Scientist: The target is a bacterial restriction system protein with an Mrr-like N-terminal domain, and this sequence may cover just one domain: MVTRESMKLWIIACLQQRGGSGWPREVSKYVWDNHEAELKASGDLLYTWQYDIRWAAQQLRNDGVLKPVNGRRDLPWELM

The starting binder is this nanobody: EVQLVESGGGLVQPGGSLRLSCAASGFTFSNYYMSWVRQAPGKGLEWVATINPSGSATDYVDSVKGRFTISRDNAKKSLYLQMNSLRAEDTAVYYCAKLYGKFITESSRGQGTLVTVSS

Computed backbone of the complex, before any changes:
């Protein structure tokens, strides 16, 4: 079952494959390219997943997995 | 000092199975996302699978879904990769990596274990 915890793993996988950092749009493309079928089967997530991915990124920052951005929206997402 | 030591590689025929192990030390293993990555001869690193700290969630590259299973034993500070239905394209050096360290570099992964899938 796809959950918000699954989305944390998808962000990590994307950034890890990109050498540790990536822009939000690059993460979104990766998620769609690799998990479209899972999103389509999820029901609610099909309509909310771009929001949920940003929420998951913030949880990863809170947990020390991603570097903080301190409210800035002009920074890439980066593994700590 | 962080150390990751992979084992379990070898030569296997297509369709066969192998189980890789990774022994971790020098950090609080149970706090980290852990990954397997692989490097085929003459190729760059390819991410294979990731597991969250508790082991409750996993993710895989599409080419191995349904064939490979990542797992962990936090009490033994060990990471595992069960590889079933192996194919020639799975031939690679497999590395265990700590996600929170430096990205996938020699300092953030072990020395690797070679898996060769060949007739």
């Amino acid at each position: 079952m796809v959950t918000r915890e699954s989305m944390k793993l998808w962000i990590i996988a994307c950034l890890q494959q990109r050498g540790g950092s990536g822009w939000p749009r690059e993460v979104s493309k990766y998620v769609w390219d690799n998990h479209e079928a899972e999103l389509k089967a999820s029901g609610d997530l099909l309509y909310t997943w771009q929001y949920d991915i940003r929420w998951a990124a913030q949880q990863l920052r809170n947990d020390g997995v991603l570097k903080p951005v301190n409210g800035r929206r002009d920074l890439p997402w980066e593994l700590m | 000092e962080v150390q990751l030591v992979e084992s379990g590689g070898g030569l296997v025929q297509p369709g066969g199975s192998l189980r890789l192990s990774c022994a971790a030390s020098g950090f609080t293993f149970s706090n980290y996302y852990m990954s397997w990555v692989r490097q085929a001869p003459g190729k760059g690193l390819e991410w294979v699978a990731t597991i969250n700290p508790s082991g409750s969630a996993t993710d895989y590259v599409d080419s191995v879904k349904g064939r490979f299973t990542i797992s962990r034993d936090n009490a033994k500070k060990s990471l595992y990769l069960q590889m079933n239905s192996l194919r020639a394209e799975d031939t690679a050096v497999y590395y265990c990596a700590k996600l929170y360290g430096k990205f996938i570099t020699e300092s953030s992964r072990g020395q690797g274990t070679l898996v060769t899938v060949s007739s």

Where do they meet?

Colleague: Mainly along a helical face of the target. With each chain numbered sequentially, binder Y33 rests on a hydrophobic patch of target L9, I12, L60 and V65. Binder S35 and N52 hydrogen-bond to target Q16 and E5, respectively. Binder W47, A57, D59 and L99 line the stretch from target L9 to Q17, and binder F103 meets target G19. These structures, and all the effects on binding that follow, are computed predictions rather than laboratory measurements.

Scientist: The first trial mutates the binder's CDR3 loop, Y to S at position 100. What happens?

Colleague: It ranks higher and becomes the baseline. The tyrosine only grazes target V65 and M80, the serine only grazes L79 and M80, and binder A57 loses its packing against target L9. These contacts do not explain the gain.

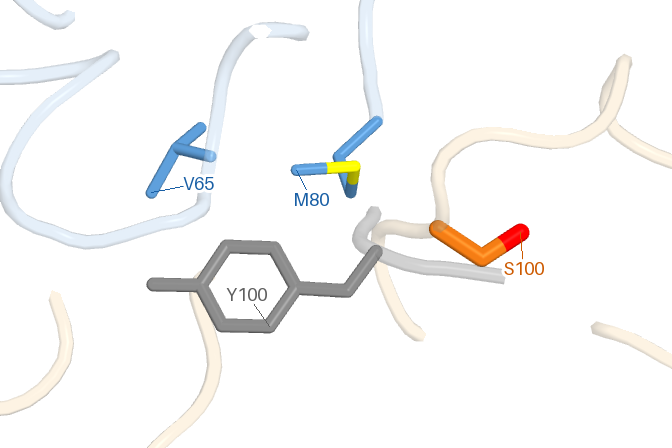
Y to S at position 100 near target V65 and M80, with the old side chain gray, the new one orange and target residues blue. Each close-up shows one of several predicted models, with close polar atoms joined by dashes; the discussion ignores those that don't recur across predictions.

Scientist: What about T to A at position 58 with I to Y at position 104?

Colleague: The pair is predicted to be beneficial, and both are carried forward. Before and after, position 58 in CDR2 brushes target L9 and position 104 in CDR3 brushes target Q16. Nothing here reveals which mutation helps, or why.

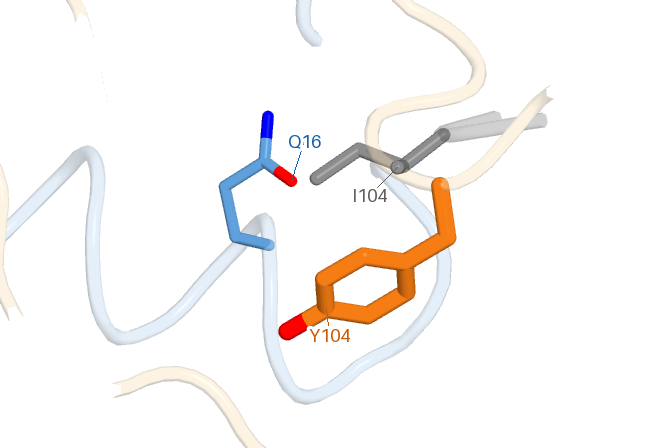
I to Y at position 104, beside target Q16.

Scientist: And A to Y at position 58?

Colleague: That scores below the baseline, so alanine stays. The much larger ring makes the same marginal contact with target L9, leaving the reason for the drop unclear.

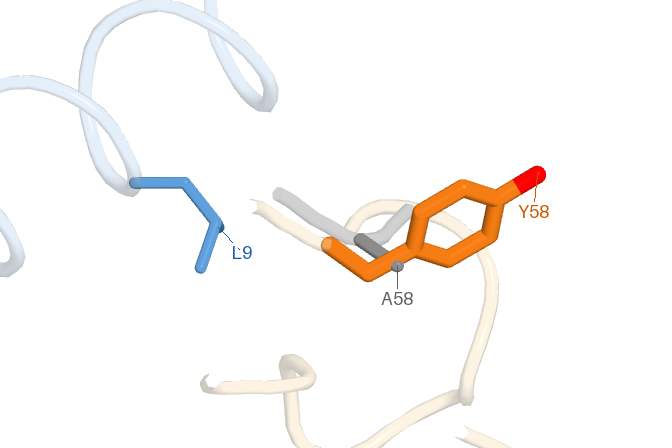
A to Y at position 58, beside target L9.

Scientist: How does D to T at position 59 fare with G to I at position 101?

Colleague: It ranks far lower and is set aside. Threonine lies against target L9 as the aspartate does. Binder G101 skims target G19, G20, L79 and M80, whereas the isoleucine finds no stable partner here. Binder S35 and W47 gain hydrogen bonds to target Q16, so the contacts account poorly for so large a loss, and neither mutation can be blamed alone.

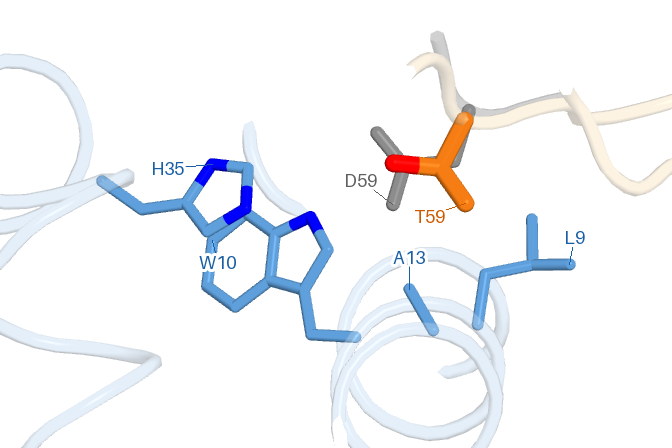
D to T at position 59, with target L9, W10, A13 and H35.

Scientist: What does Y to V at position 33 do?

Colleague: It is expected to reduce affinity sharply, and Y33 stays. This CDR1 tyrosine spans target L9, I12, L60 and V65, and with valine the binder cannot be placed reliably. Valine is hydrophobic too, but is probably too short to cover that patch.

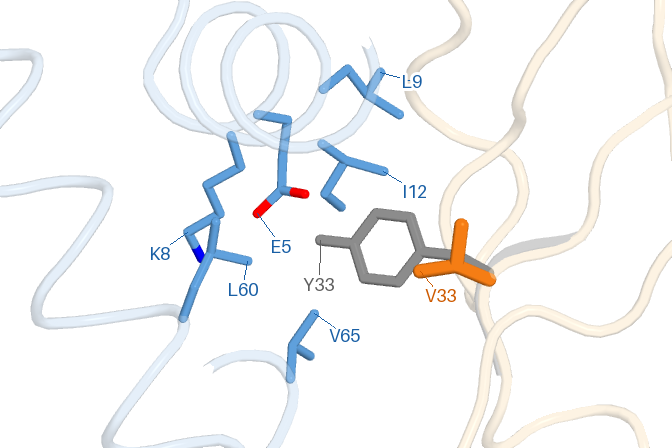
Y to V at position 33, overlaid on the earlier pose, with target L9, I12, L60 and V65.

Scientist: Suppose we combine S to T at position 35, G to I at position 101 and F to L at position 103?

Colleague: That scores far above the baseline and replaces it. Binder S35 has no lasting contact in the outgoing baseline, while T35 hydrogen-bonds to target Q16. Binder T50 also bonds to Q16 and W47 settles against it, although L103 touches it less than F103 does. In place of glycine's faint contacts, I101 nestles against target G20, E78 and L79 and forms a backbone-to-backbone hydrogen bond with M80. Binder S100 bonds to the M80 backbone too.

No single mutation can take the credit. The same isoleucine makes no stable contact when paired with T59, so its fit seems to depend on its surroundings.

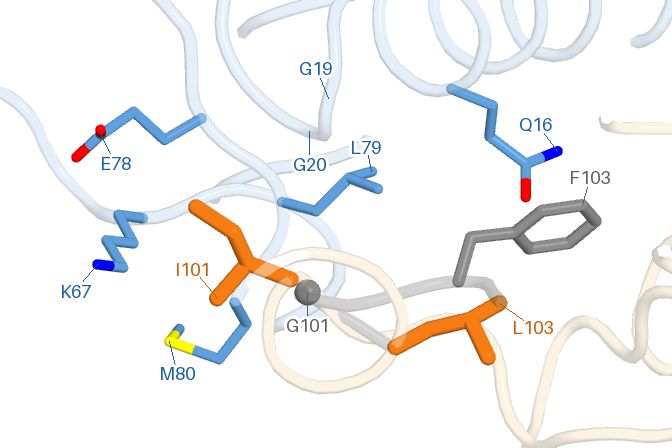
G to I at position 101 and F to L at position 103, with target Q16, G20, E78, L79 and M80.

Scientist: From that baseline, what about S to W at position 100?

Colleague: It is predicted to be strongly deleterious and is dropped. Tryptophan reaches target Q16, G19 and L79 but gives up serine's bond to the M80 backbone. Binder I101 also loses its own bond to M80 and its packing against G20 and L79. The bulky ring plausibly makes its contacts by displacing its neighbour.

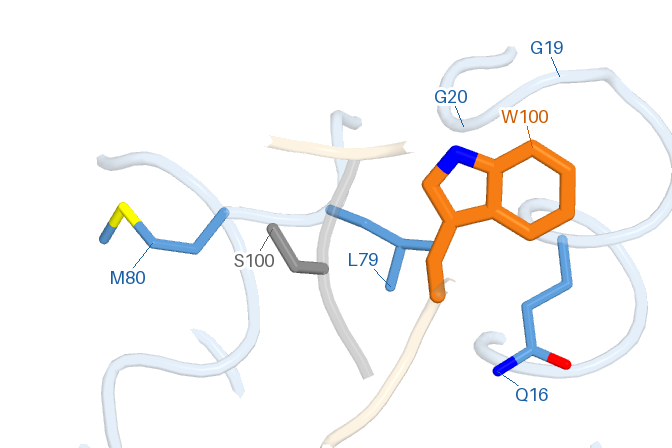
S to W at position 100, with target Q16, G19, G20, L79 and M80.

Scientist: And Y to T at position 104?

Colleague: The variant ranks far lower, so tyrosine remains. In the current baseline, Y104 hydrogen-bonds to target Q16 and lies against Q16 and G19. Threonine keeps no consistent contact, probably because it lacks the reach despite having a hydroxyl. Binder L103 gains packing with Q16 while W47 loses it, and the links from binder S100 to target M80 and from binder I101 to target G20 disappear.

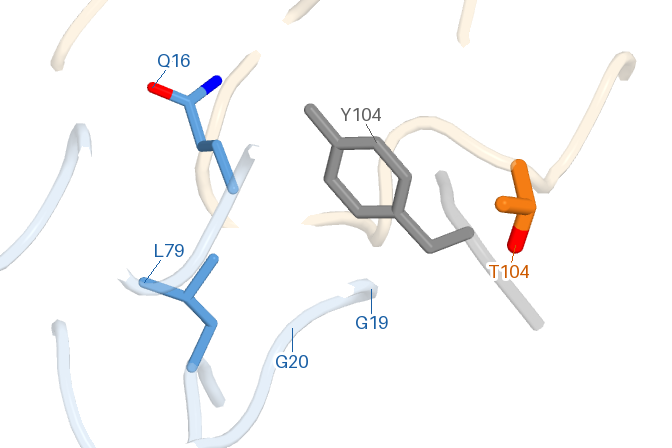
Y to T at position 104, with target Q16, G19, G20 and L79.

Scientist: What comes of S to Y at position 100, I to G at position 101 and Y to I at position 104?

Colleague: Together they score far below the baseline and are discarded. They restore starting residues where the baseline engages target Q16, G19, G20 and E78 to M80. No dependable binding arrangement emerges, which suggests these CDR3 positions matter as a group.

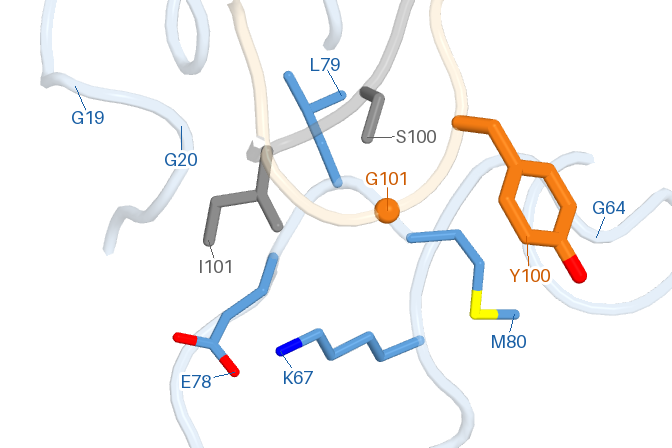
I to G at position 101 and S to Y at position 100, overlaid on the earlier pose, with target G20, E78, L79 and M80.

Scientist: How about Y to F at position 33 with S to Y at position 100?

Colleague: This trial is expected to reduce affinity greatly, and neither mutation is kept. Phenylalanine covers the same hydrophobic patch as Y33. Y100 trades the bond to target M80 for contact with V65, while binder L99 and I101 lose packing against target L79, and I101 against G20 as well. That hints at crowding around position 100, though the missing hydroxyl at 33 may also matter.

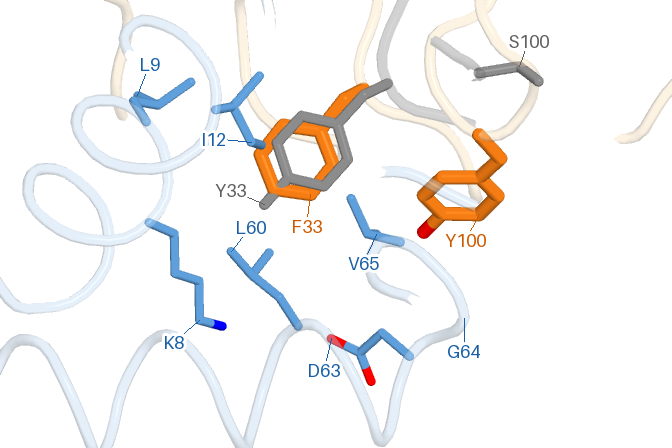
Y to F at position 33 and S to Y at position 100, with target L9, I12, L60 and V65.

Scientist: What does L to I at position 99 give?

Colleague: It is predicted to be about neutral, and the baseline keeps leucine. Both isomers sit against target I12, Q16 and L79, so either branching pattern appears to fit. Added contacts elsewhere, including a hydrogen bond from binder W47 to target Q16, bring no clear advantage.

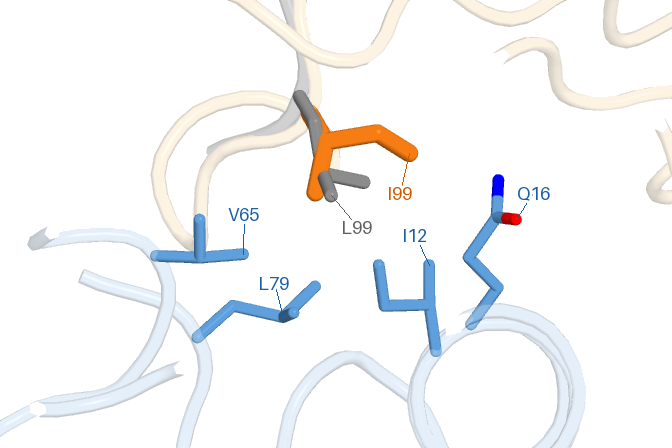
L to I at position 99, with target I12, Q16, V65 and L79.

Scientist: And Y to G at position 33, N to R at position 52 and I to V at position 101?

Colleague: That combination ranks far lower and is left behind. Its placement is too uncertain to read contacts from. Chemically, it removes the ring covering the hydrophobic patch, replaces the amide bonded to target E5 with a long charged group, and shortens the side chain beside target L79. Any of these could contribute.

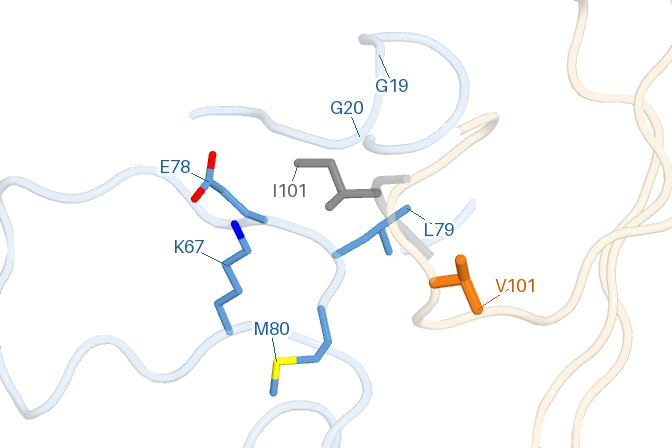
I to V at position 101, overlaid on the earlier pose, with target G20, E78, L79 and M80.

Scientist: What happens with T to V at position 35 and N to T at position 52?

Colleague: They score below the baseline, which stands. Valine resembles threonine in shape but has no hydroxyl, so the bond to target Q16 goes, as does the one from binder T50. T52 leans on target L9 instead of bonding to E5. Some packing is gained elsewhere, apparently too little to offset the lost polar contacts.

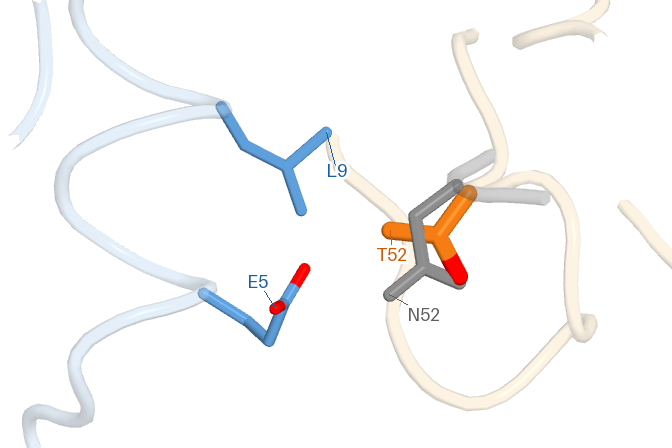
N to T at position 52, with target E5 and L9.

Scientist: Consider Y to F at position 33, D to Y at position 59 and Y to F at position 104.

Colleague: The set is predicted to be highly deleterious and is not adopted. Both tyrosines lose their hydroxyls, which at 104 may cost the bond to target Q16. A large ring also replaces an aspartate that lightly touches target L9, W10 and A13. Without a trustworthy model of this complex, the cause stays open.

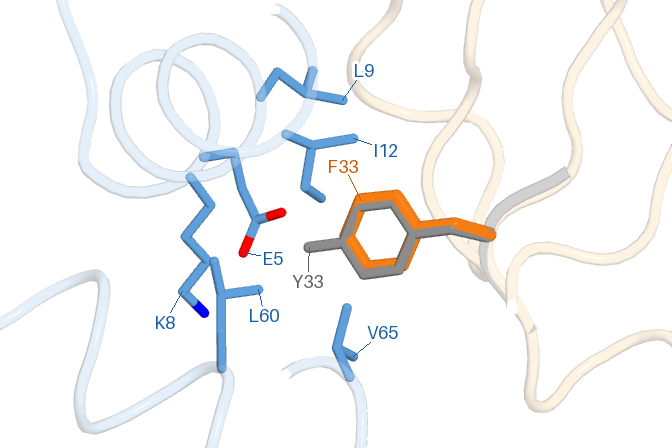
Y to F at position 33, overlaid on the earlier pose, with target E5, K8, L9, I12, L60 and V65.

Scientist: What about Y to W at position 104?

Colleague: It ranks about level, so Y104 stays. Tryptophan preserves the hydrogen bond to target Q16 and the packing against Q16 and G19, and extends to G20. Like tyrosine, it offers an aromatic face and a hydrogen-bond donor, which may be why it substitutes where threonine cannot.

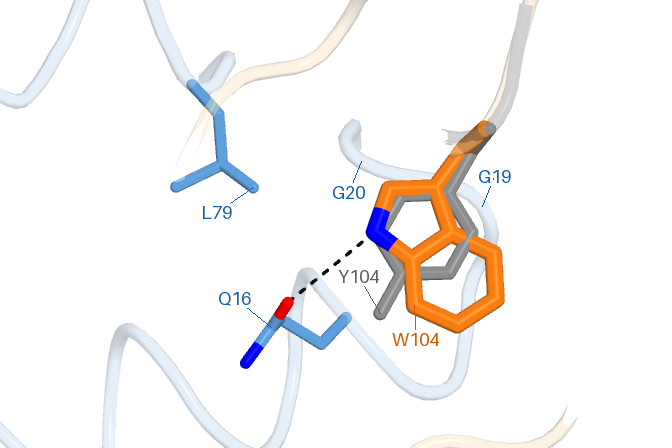
Y to W at position 104, with target Q16, G19, G20 and L79.

Scientist: And Y to F at position 33 with S to Q at position 100?

Colleague: The pair is expected to reduce affinity substantially, leaving the baseline unchanged. F33 again holds the hydrophobic patch, but glutamine loses serine's bond to target M80 and finds no replacement. Binder Y104 lets go of target Q16, and binder I101 of target G20, despite new contacts from binder W47 and A57. Polarity alone may not suffice at 100, though the two mutations are not separated.

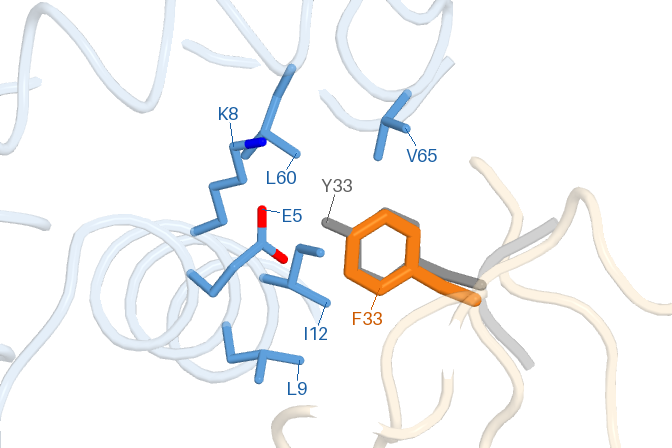
Y to F at position 33, with target L9, I12, L60 and V65.

Scientist: How do T to S at position 35, I to G at position 101 and Y to I at position 104 fare?

Colleague: They score far below the baseline and are not retained. Glycine keeps the backbone bond to target M80, which needs no side chain, but loses isoleucine's packing. Neither S35 nor I104 hydrogen-bonds to target Q16, and binder S100 loses its bond to M80. The backbone pairing seems insufficient without the surrounding side chains.

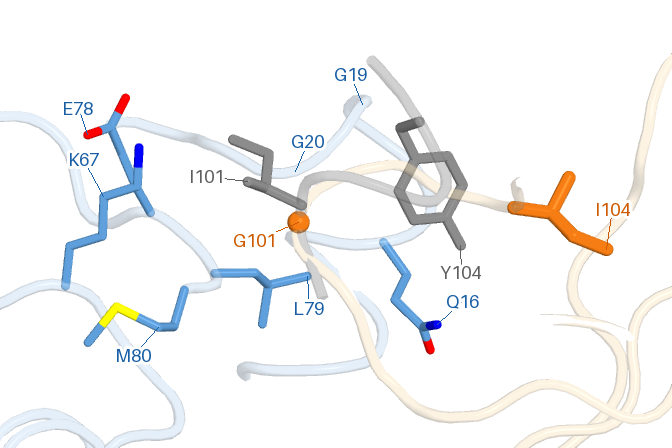
I to G at position 101 and Y to I at position 104, with target Q16, G19, G20, E78, L79 and M80.

Scientist: What does D to G at position 59 do?

Colleague: It ranks lower, and aspartate stays. Light contact with target L9, W10 and A13 shrinks to L9 alone, while binder T50 and A57 gain packing. The contacts offer no clear explanation, though glycine may make this stretch of backbone too flexible.

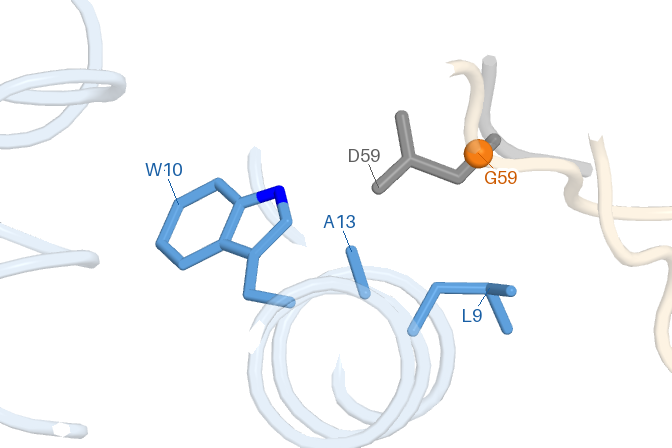
D to G at position 59, with target L9, W10 and A13.

Scientist: Which design is best overall?

Colleague: The one carrying T35, A58, S100, I101, L103 and Y104. It scores far above the start and has a confidently predicted interface. Its sequence is: EVQLVESGGGLVQPGGSLRLSCAASGFTFSNYYMTWVRQAPGKGLEWVATINPSGSAADYVDSVKGRFTISRDNAKKSLYLQMNSLRAEDTAVYYCAKLSIKLYTESSRGQGTLVTVSS

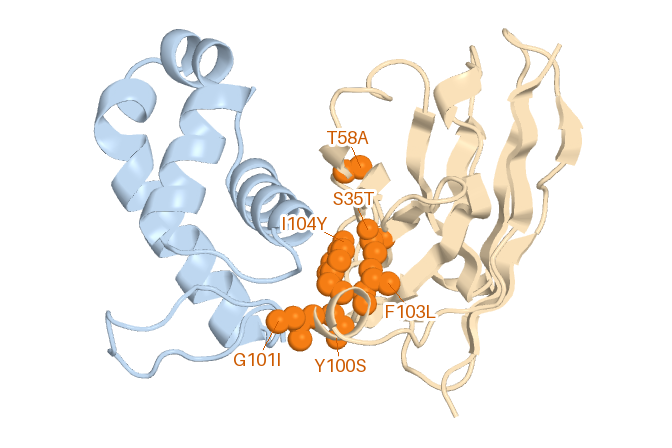
The whole final complex, with the target pale blue, the binder pale orange and side chains that differ from the start as orange spheres.

Scientist: So what does this target want from a binder?

Colleague: The predictions favor tyrosine at binder position 33, covering target L9, I12, L60 and V65, with leucine or isoleucine at 99. Around target Q16, they favor hydrogen bonds from binder T35 and T50, packing from W47, and an aromatic donor, tyrosine or tryptophan, at 104. Binder N52 supplies a polar partner for target E5. Along target E78 to M80, the preferred arrangement is a small serine at 100 bonding to the backbone, beside an isoleucine at 101 that adds packing and backbone pairing.

They argue against bulk at 100, small side chains at 33 or 104, tyrosine at 58, glycine at 59, and giving up the hydrogen bonds at 35 and 52 together. Phenylalanine at 33 appears only in combinations that rank far lower, so tyrosine is the better-supported choice there.